Substitutions in a minibinder against the chaperone TorD

How can a small helical protein hold on to a surface that mixes acidic, basic and nonpolar side chains? That is the problem at this largely helical site on the molecular chaperone TorD from Azospirillum. Covering nonpolar groups is generally favorable, but covering charged or polar ones strips away water, a cost that new partners must repay.

The target sequence is: MSPPRQGGVPVTNRTGSGGLDPGATAEGLRLLAHLHAEEPTPALLEALRNAPVARGPLALDRDDALQAAALVDEVVSDLPERITRRSLTPLSADFAAIHRSGELRACPTEGSWLDEELRADAAASLSRWRSGLETELRRSPLDRLPDDHVAAELALLAALLDGGRMIDAVRFLDRHPLRWVPDFCSRVATRCREPFFAGIAILTNALLDDLRDRLGEACGQPRPAEDGTDVRRRRRWTEGRFPRACTCDP

The starting binder, 69 residues long, is: MTEKDKENKKILNKLAKMSYEERKEYLEKMSAEELKELDDFLYKNREELAKSSNQIVSRHLYHRAYKKA

The two are predicted to dock like this:
Amino acid sequence: MSPPRQGGVPVTNRTGSGGLDPGATAEGLRLLAHLHAEEPTPALLEALRNAPVARGPLALDRDDALQAAALVDEVVSDLPERITRRSLTPLSADFAAIHRSGELRACPTEGSWLDEELRADAAASLSRWRSGLETELRRSPLDRLPDDHVAAELALLAALLDGGRMIDAVRFLDRHPLRWVPDFCSRVATRCREPFFAGIAILTNALLDDLRDRLGEACGQPRPAEDGTDVRRRRRWTEGRFPRACTCDP
Amino acid sequence: MTEKDKENKKILNKLAKMSYEERKEYLEKMSAEELKELDDFLYKNREELAKSSNQIVSRHLYHRAYKKA
């Protein structure tokens, strides 16, 4: 008999020991979804100050995640004791520049990273995934985002994990987030001015990459390395992207 | 390539051989002027220097060191 959740947060003893903790992973995915959905507020940054990323489920046992978590937490700890909207002006400006500036833009929707002829099929696929999860999806401000927004896809993945739908999580990962989010995160982390957003982007990539491996072990669904898909996903971090840029790039 | 660019490349090569904590300690010893020059170089070349997530984290670590100096 598995023990119930202790204190409402499944934590601490999973990142280094090799087991998948779906609840902790889902909470990490929801935090990242929130952080990608809108500019940080004083309330969000106060919450991060009280619950540092390095002490939570995003502190994966891998160098990139640990360094990115430390970077995020150091940025938050350097903020003034009273966090105001004025103290967050640089973060707000950078969030806007990342998502709306032409040369610095990293488009946060899957369709923007696909060849035009693939967009309708991707949208239909996401619609079917969401229809299969309506009773599991939590209502949130994220419901107003496009289905193919990075935040929406992360939230959908979290819902699959909460529902115990691990094979579906593998299929969803391979069909949607892993095909574009590593490129999106690479673009954000490279082009952002604020270290906060670089850390969030690196943590997002690291969590998805780690989750795919752990789900592959748990479900007997190894990455399809021989068809080149895994190589292309990993190469995006080293080579920067598919040749196709997002819609706003020259 | 300027002489400052050559100096910054030498500093980057040295830092690349260090652990995360060793890099923080080294950066704390650099002058504000040295950090500014390094930060300008890293920003100018950020697309070319982003070969891995560790290199990206390093750039942002070095930027923070400059801002705190």
């Amino acid at each position: 008999m598995s023990p119930p959740r202790q204190g409402g947060v499944p934590v601490t003893n999973r990142t280094g020991s090799g087991g998948l903790d779906p609840g902790a992973t889902a909470e990490g995915l929801r935090l990242l979804a929130h952080l990608h959905a809108e500019e940080p507020t004083p309330a969000l940054l106060e919450a991060l100050r009280n619950a540092p990323v390095a002490r939570g489920p995003l502190a994966l046992d891998r160098d990139d995640a640990l360094q990115a978590a430390a970077l995020v937490d150091e940025v938050v700890s350097d903020l003034p004791e009273r966090i105001t909207r004025r103290s967050l002006t640089p973060l707000s400006a950078d969030f806007a520049a990342i998502h709306r500036s032409g040369e610095l833009r990293a488009c946060p929707t899957e369709g923007s990273w696909l060849d035009e002829e693939l967009r309708a099929d991707a949208a239909a696929s996401l619609s079917r995934w969401r229809s299969g999860l309506e009773t599991e999806l939590r209502r949130s401000p994220l419901d107003r985002l496009p289905d193919d927004h990075v935040a929406a896809e992360l939230a959908l993945l979290a819902a699959l994990l909460d529902g115990g739908r691990m094979i579906d999580a593998v299929r969803f990962l391979d069909r949607h987030p892993l095909r574009w989010v590593p490129d999106f995160c690479s673009r954000v982390a490279t082009r952002c001015r604020e270290p906060f957003f670089a850390g969030i982007a690196i943590l997002t990539n690291a969590l998805l990459d780690d989750l795919r491996d752990r789900l592959g072990e748990a479900c007997g669904q190894p990455r399809p390395a021989e068809d080149g898909t895994d190589v292309r996903r990993r190469r995006r971090w080293t080579e920067g992207r598919f040749p196709r840029a997002c819609t706003c790039d020259p | 390539m300027t002489e400052k660019d050559k100096e910054n490349k030498k500093i980057l090569n040295k830092l690349a051989k260090m652990s995360y904590e060793e890099r923080k300690e080294y950066l704390e010893k650099m002058s504000a002027e040295e950090l500014k020059e390094l930060d300008d170089f890293l920003y100018k070349n950020r697309e070319e220097l982003a070969k891995s997530s560790n290199q990206i984290v390093s750039r942002h670590l070095y930027h923070r060191a400059y801002k705190k100096a």

Every structure and binding outcome here is a prediction from a modelled interface, and none is measured. Each design is made from the incumbent, the best design so far, and compared with it. Substitutions are always in the binder, and target residues are identified as such.

Would swapping the starting binder for the Y20K variant improve predicted binding?

Result: No, it is a lateral change. On binder helix 2, Y20 lies against target Q67 and A70. Lysine instead meets target E74 and forms a salt bridge with target D78, while several other contacts rearrange. The gains and losses seem to balance, and the starting binder remains the incumbent.

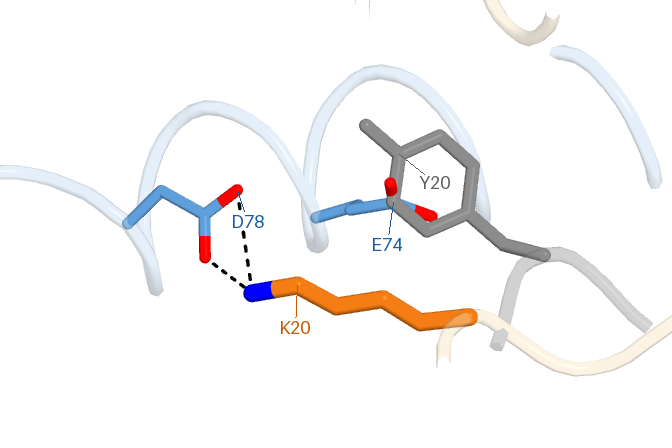
Y20K beside target E74 and D78, with the old binder laid onto the new pose, the old side chain gray, the new one orange and target residues blue. Throughout, dashed lines are the polar contacts of just the one model drawn; the description keeps to bonds found in a majority of the models.

Does H63Y weaken or strengthen predicted binding?

Result: It strengthens it greatly. On binder helix 4, H63 only grazes target R193. Tyrosine rests against target R193 and P195 and hydrogen bonds to target E194. Elsewhere, binder D39 gains a salt bridge to target R193 as binder Y43 loses its hydrogen bond there. The larger ring probably covers this stretch of the target more fully. H63Y is carried forward.

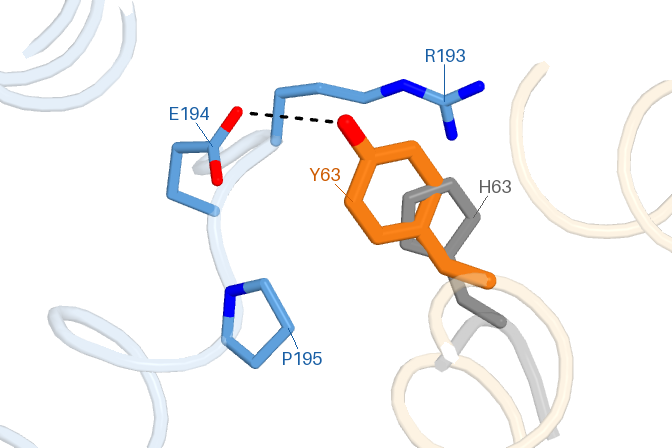
H63Y with target R193, E194 and P195.

Is the K68H variant expected to bind less or more avidly than the incumbent?

Result: Far less avidly. K68, on binder helix 4, forms a salt bridge with target D78, whereas histidine offers only a hydrogen bond. Histidine is shorter and mostly uncharged at neutral pH, which suggests that this carboxylate needs a full positive charge within reach. Lysine stays.

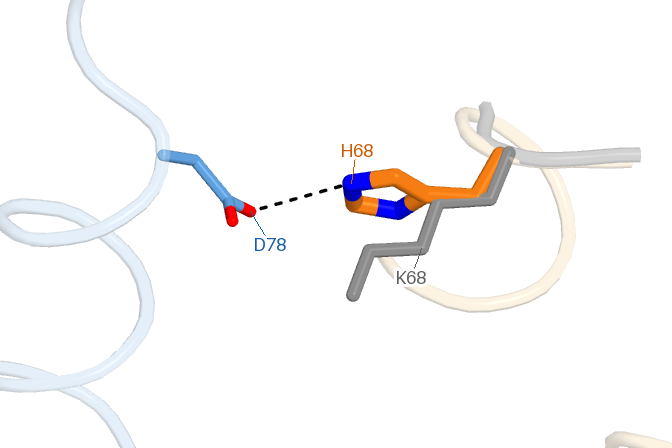
K68H with target D78.

Suppose R46Y/I56F is introduced. What happens to modelled binding?

Result: Binding decreases sharply, and the binder takes a different pose. On binder helix 3, R46 lies along target T190 and R191, but tyrosine finds no lasting contact. On helix 4, I56 touches target A189, while phenylalanine meets target Q67, L71 and I202. The lost arginine, the added bulk or both may be responsible. Neither substitution is kept.

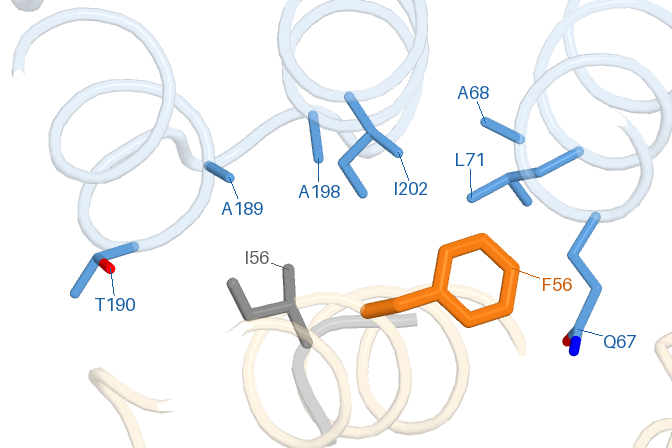
I56F with target Q67, L71, A189, I202 and nearby residues.

What is the predicted binding verdict on R23L?

Result: Unfavorable, with much weaker binding. R23 reaches from binder helix 2 to hydrogen bond with target Q67. Leucine makes no stable contact, and the hydrogen bond from binder Y63 to target E194 also disappears. A shorter side chain with no donor cannot bond to the glutamine amide, so helix 2 plausibly loses an anchor. Arginine is retained.

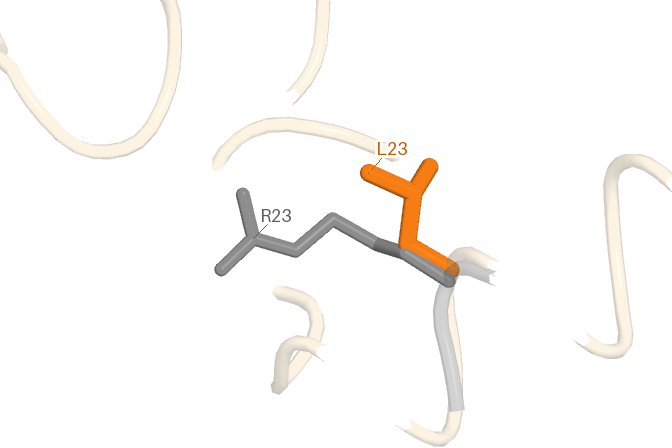
R23L, with the old binder laid onto the new pose and no target residue close enough to draw.

Does the R59K/R64P variant gain or lose computed affinity relative to the incumbent?

Result: It loses a great deal. In the incumbent, binder R59 hydrogen bonds to the backbone of target A189, T190 and C192. Binder R64 lies across target E74, V75 and P195 and pairs with target D78. The variant cannot be placed reliably, so its contacts are unknown. Lysine has fewer donor groups than arginine, and proline could both distort helix 4 and remove the salt bridge, but their effects cannot be separated. The incumbent stands.

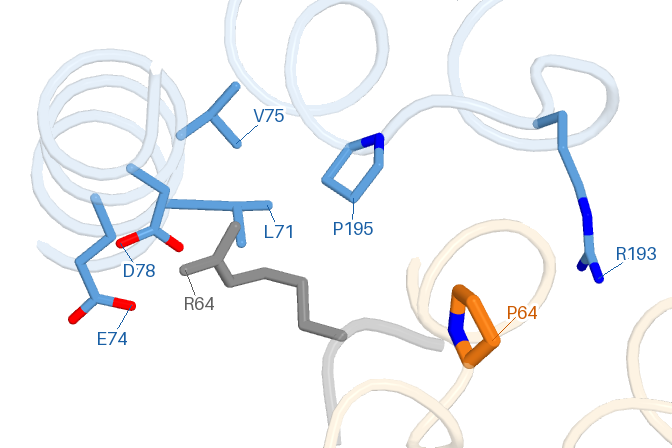
R64P laid onto the earlier design's pose, with target residues including E74, V75, D78 and P195.

Would replacing the incumbent with the L61F variant improve predicted binding?

Result: No, it is a large setback. L61, on binder helix 4, only brushes target L71, and the phenylalanine variant has no trustworthy pose. So light a contact does not explain the loss, although a rigid ring might crowd the interface or the binder's own helices. Leucine stays.

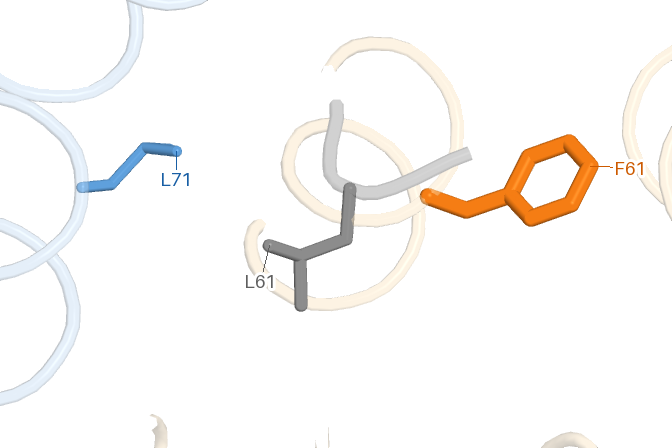
L61F with target L71.

Is K24N predicted to weaken or strengthen binding?

Result: It weakens it greatly. K24, on binder helix 2, lies against target E74 and forms a salt bridge with it. The short, neutral asparagine scarcely reaches that glutamate. The pose shifts, and despite some new contacts, binder D39 loses its salt bridge to target R193. The lysine's charge pair likely helps position the binder, and it is retained.

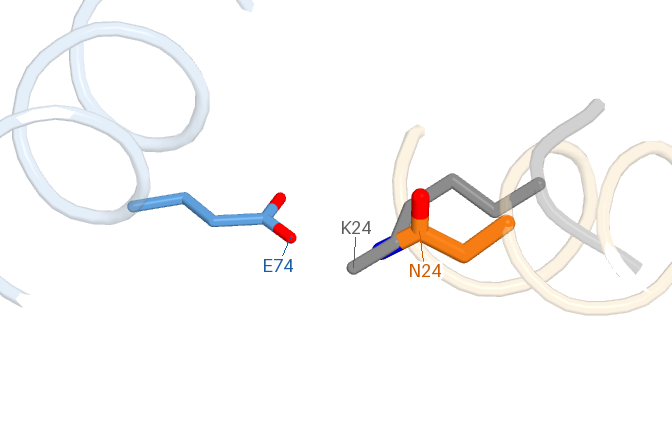
K24N with target E74.

In the model, does the K51G/R59Q variant bind less or more avidly than the incumbent?

Result: Much less avidly. Binder position 51, in a loop, only skims the region around target W237 and G240 with either residue. At binder position 59, glutamine loses arginine's hydrogen bonds to the backbone of target A189, T190 and C192. New contacts with target W237 and I202 do not compensate. R59Q looks the likelier cause, but glycine could also loosen the loop, and neither is tested alone. Both are dropped.

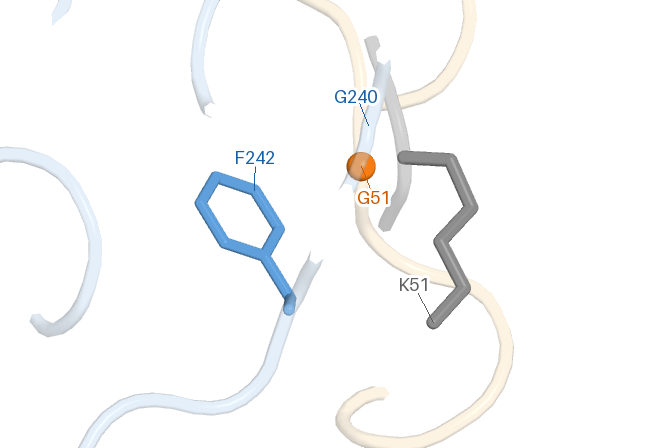
K51G with target G240 and F242.

If S53T is introduced, what happens to predicted binding?

Result: Binding increases. S53, on binder helix 4, has only a glancing contact with target D64. Threonine settles against target I202, and binder E47 gains packing against target R191. The extra methyl group probably supplies a small nonpolar surface suited to the isoleucine. S53T joins H63Y in the incumbent.

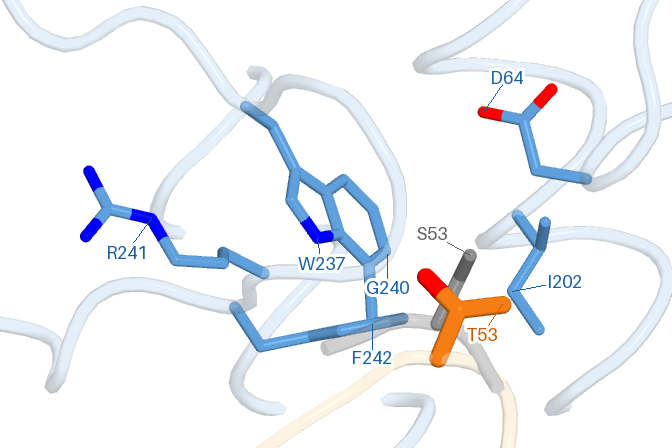
S53T with target D64, I202, W237 and nearby residues.

What is the computed binding verdict on Y43T/T53Y?

Result: Unfavorable, with far weaker binding. In the incumbent, binder Y43 rests on target R193 and binder T53 on target I202. Neither replacement holds a contact, and the binder moves on the target. Threonine may be too short at 43 and tyrosine too large at 53, though the pair does not show which matters more. The incumbent is unchanged.

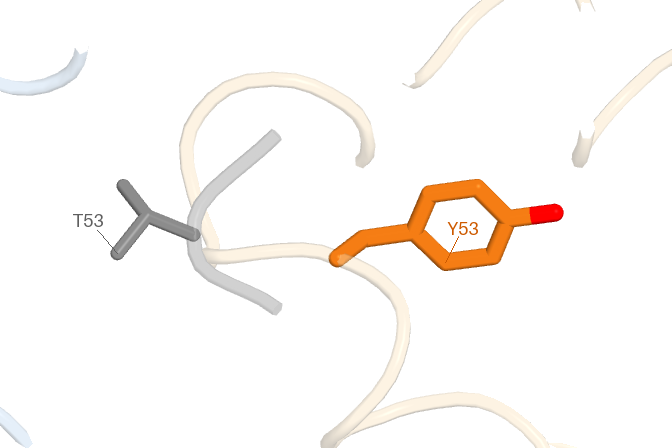
T53Y, with the old binder laid onto the new pose and no target residue near enough to draw.

Does the R46Q variant gain or lose predicted affinity compared with the incumbent?

Result: It loses affinity, by a wide margin. Binder R46 lies against target R191 and hydrogen bonds to its backbone. Glutamine makes only faint contact with target T190 and R191, and neighboring binder E47 stops packing against target R191. Arginine's length may help seat helix 3 here, and it stays.

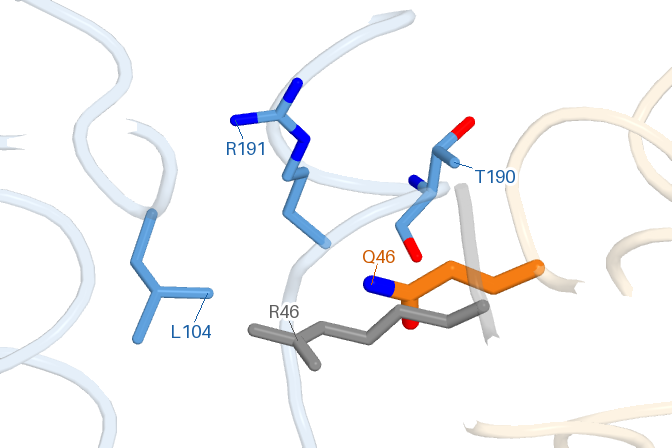
R46Q with target L104, T190 and R191.

Would exchanging the incumbent for the E28K/Y62V variant improve modelled binding?

Result: Yes, it is an improvement. Binder positions 28, on helix 2, and 62, on helix 4, have no persistent target contact before or after, so contacts do not explain the gain. A change in net charge or internal packing is possible, and neither substitution can take the credit alone. Both are carried forward with S53T and H63Y.

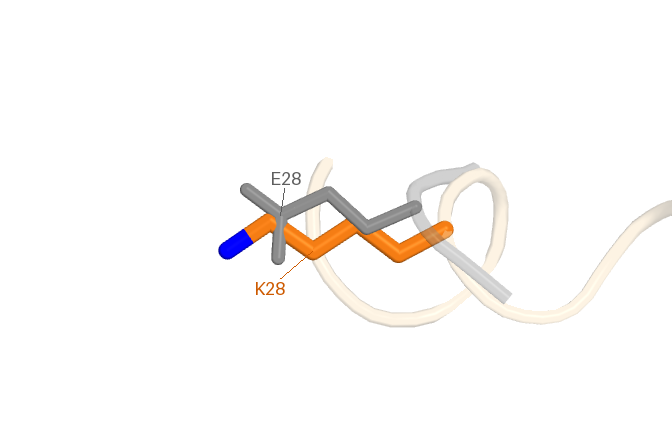
E28K, with no target residue close enough to draw.

Does D39S weaken or strengthen computed binding?

Result: Neither, it holds about steady. D39, on binder helix 3, forms a salt bridge with target R193, which serine hardly touches. Meanwhile, binder R59 no longer sits close to the like charge of target R193, and contacts appear with target G240 and F242. These changes may offset the loss, or the bridge may be worth little. The incumbent keeps aspartate.

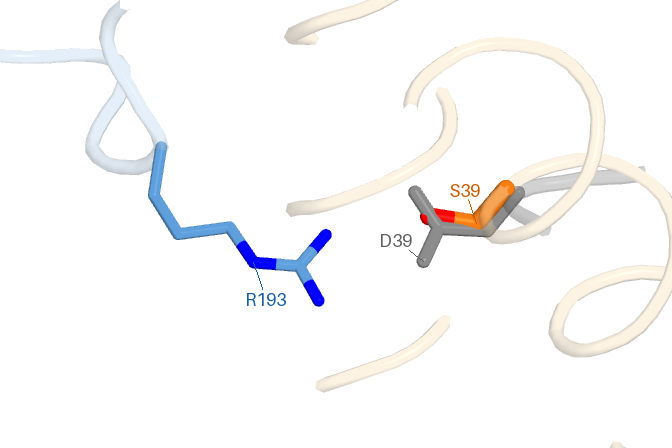
D39S with target R193.

Is the Y63W variant predicted to bind less or more avidly than the incumbent?

Result: About equally avidly. Tryptophan preserves tyrosine's packing against target R193 and P195 but gives up its contact with target E194, including the hydrogen bond. Taken with the poorer showing of histidine, this suggests that a broad aromatic face matters more than the hydroxyl. Tyrosine stays.

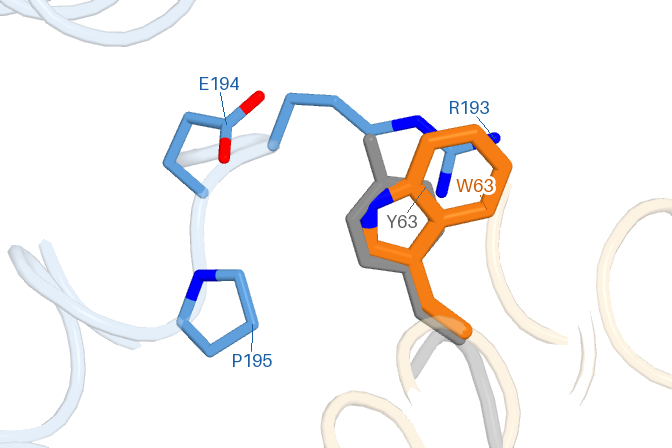
Y63W with target R193, E194 and P195.

What happens to expected binding when I56W/L61H is introduced?

Result: Binding decreases. Binder I56 touches target A189, while tryptophan also reaches target S186 and I202 and hydrogen bonds to target T190. Binder L61 now rests on target L71, a contact that histidine loses, and binder R46 lets go of target R191. Bulk at 56 or polarity at 61 may cost more than the new contacts return. Neither is kept.

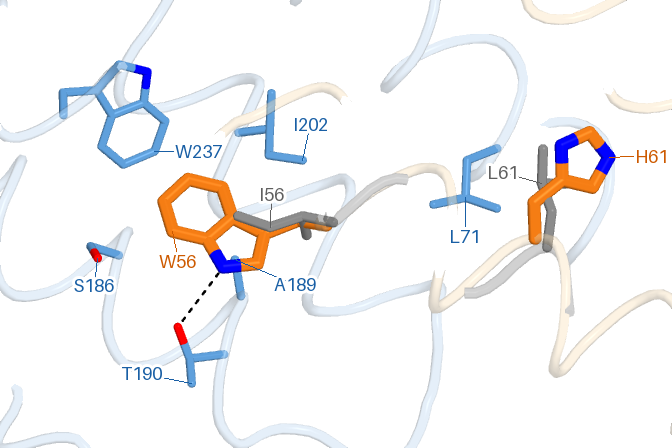
I56W/L61H with target L71, S186, A189, T190, I202 and W237.

What is the modelled binding verdict on D39Y?

Result: Indifferent, with no real change. Tyrosine replaces the salt bridge to target R193 with a hydrogen bond. As with serine, binder R59 is no longer close to that like charge, and a negative charge at 39 appears dispensable. Binder R46 also loses its contacts with target R191, so those contacts alone may not explain the R46Q result. The incumbent stands.

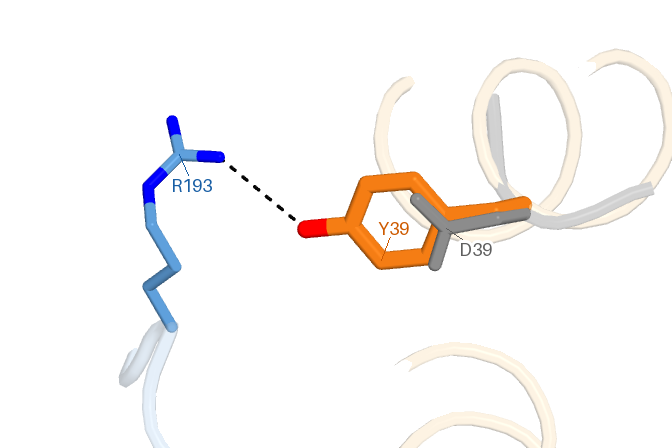
D39Y with target R193.

Does the N8H/A50M variant gain or lose predicted affinity?

Result: Neither, affinity is roughly conserved. Binder position 8, on helix 1, makes no lasting target contact with either residue. At binder loop position 50, alanine and methionine both touch target T190, so the longer side chain seems to find nothing new. The pair is not adopted.

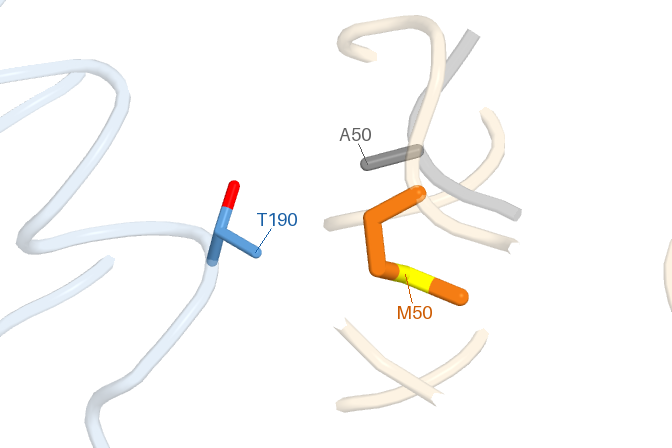
A50M with target T190.

The best design overall is E28K/S53T/Y62V/H63Y. It is predicted to bind far better than the starting binder, and its interface is modelled with confidence.

Its sequence is: MTEKDKENKKILNKLAKMSYEERKEYLKKMSAEELKELDDFLYKNREELAKSTNQIVSRHLVYRAYKKA

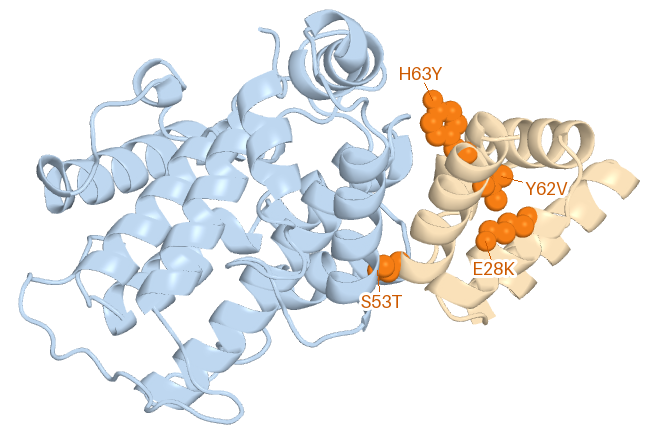
The whole final complex, with the target pale blue, the binder pale orange and the side chains that differ from the start as orange spheres.

What, then, does this target want from a binder? The predictions favor an interface centered on binder helix 4 and supported by helices 2 and 3. Long, positive side chains belong opposite the acidic patch, with binder K24 at target E74 and binder R64 and K68 at target D78. Arginine is also favored at binder position 23, facing target Q67, and at 46 and 59, facing the target backbone from A189 to C192. The evidence for 59 and 64 comes only from paired substitutions.

For packing, the predictions favor a large aromatic ring at binder position 63, over target R193 and P195, and a compact threonine at 53, against target I202. They support keeping aliphatic side chains at binder positions 56 and 61, and K28 with V62 as a pair. Binder H60 nestles among target L71, C192, P195 and A198 but is never varied, while binder positions 20, 39 and 50 tolerate the replacements tried. The changes to avoid, on these predictions, are shortening or neutralizing the basic anchors, putting proline in helix 4, and placing bulky rings at 53, 56 or 61, although among the proline and ring changes only L61F is tested alone.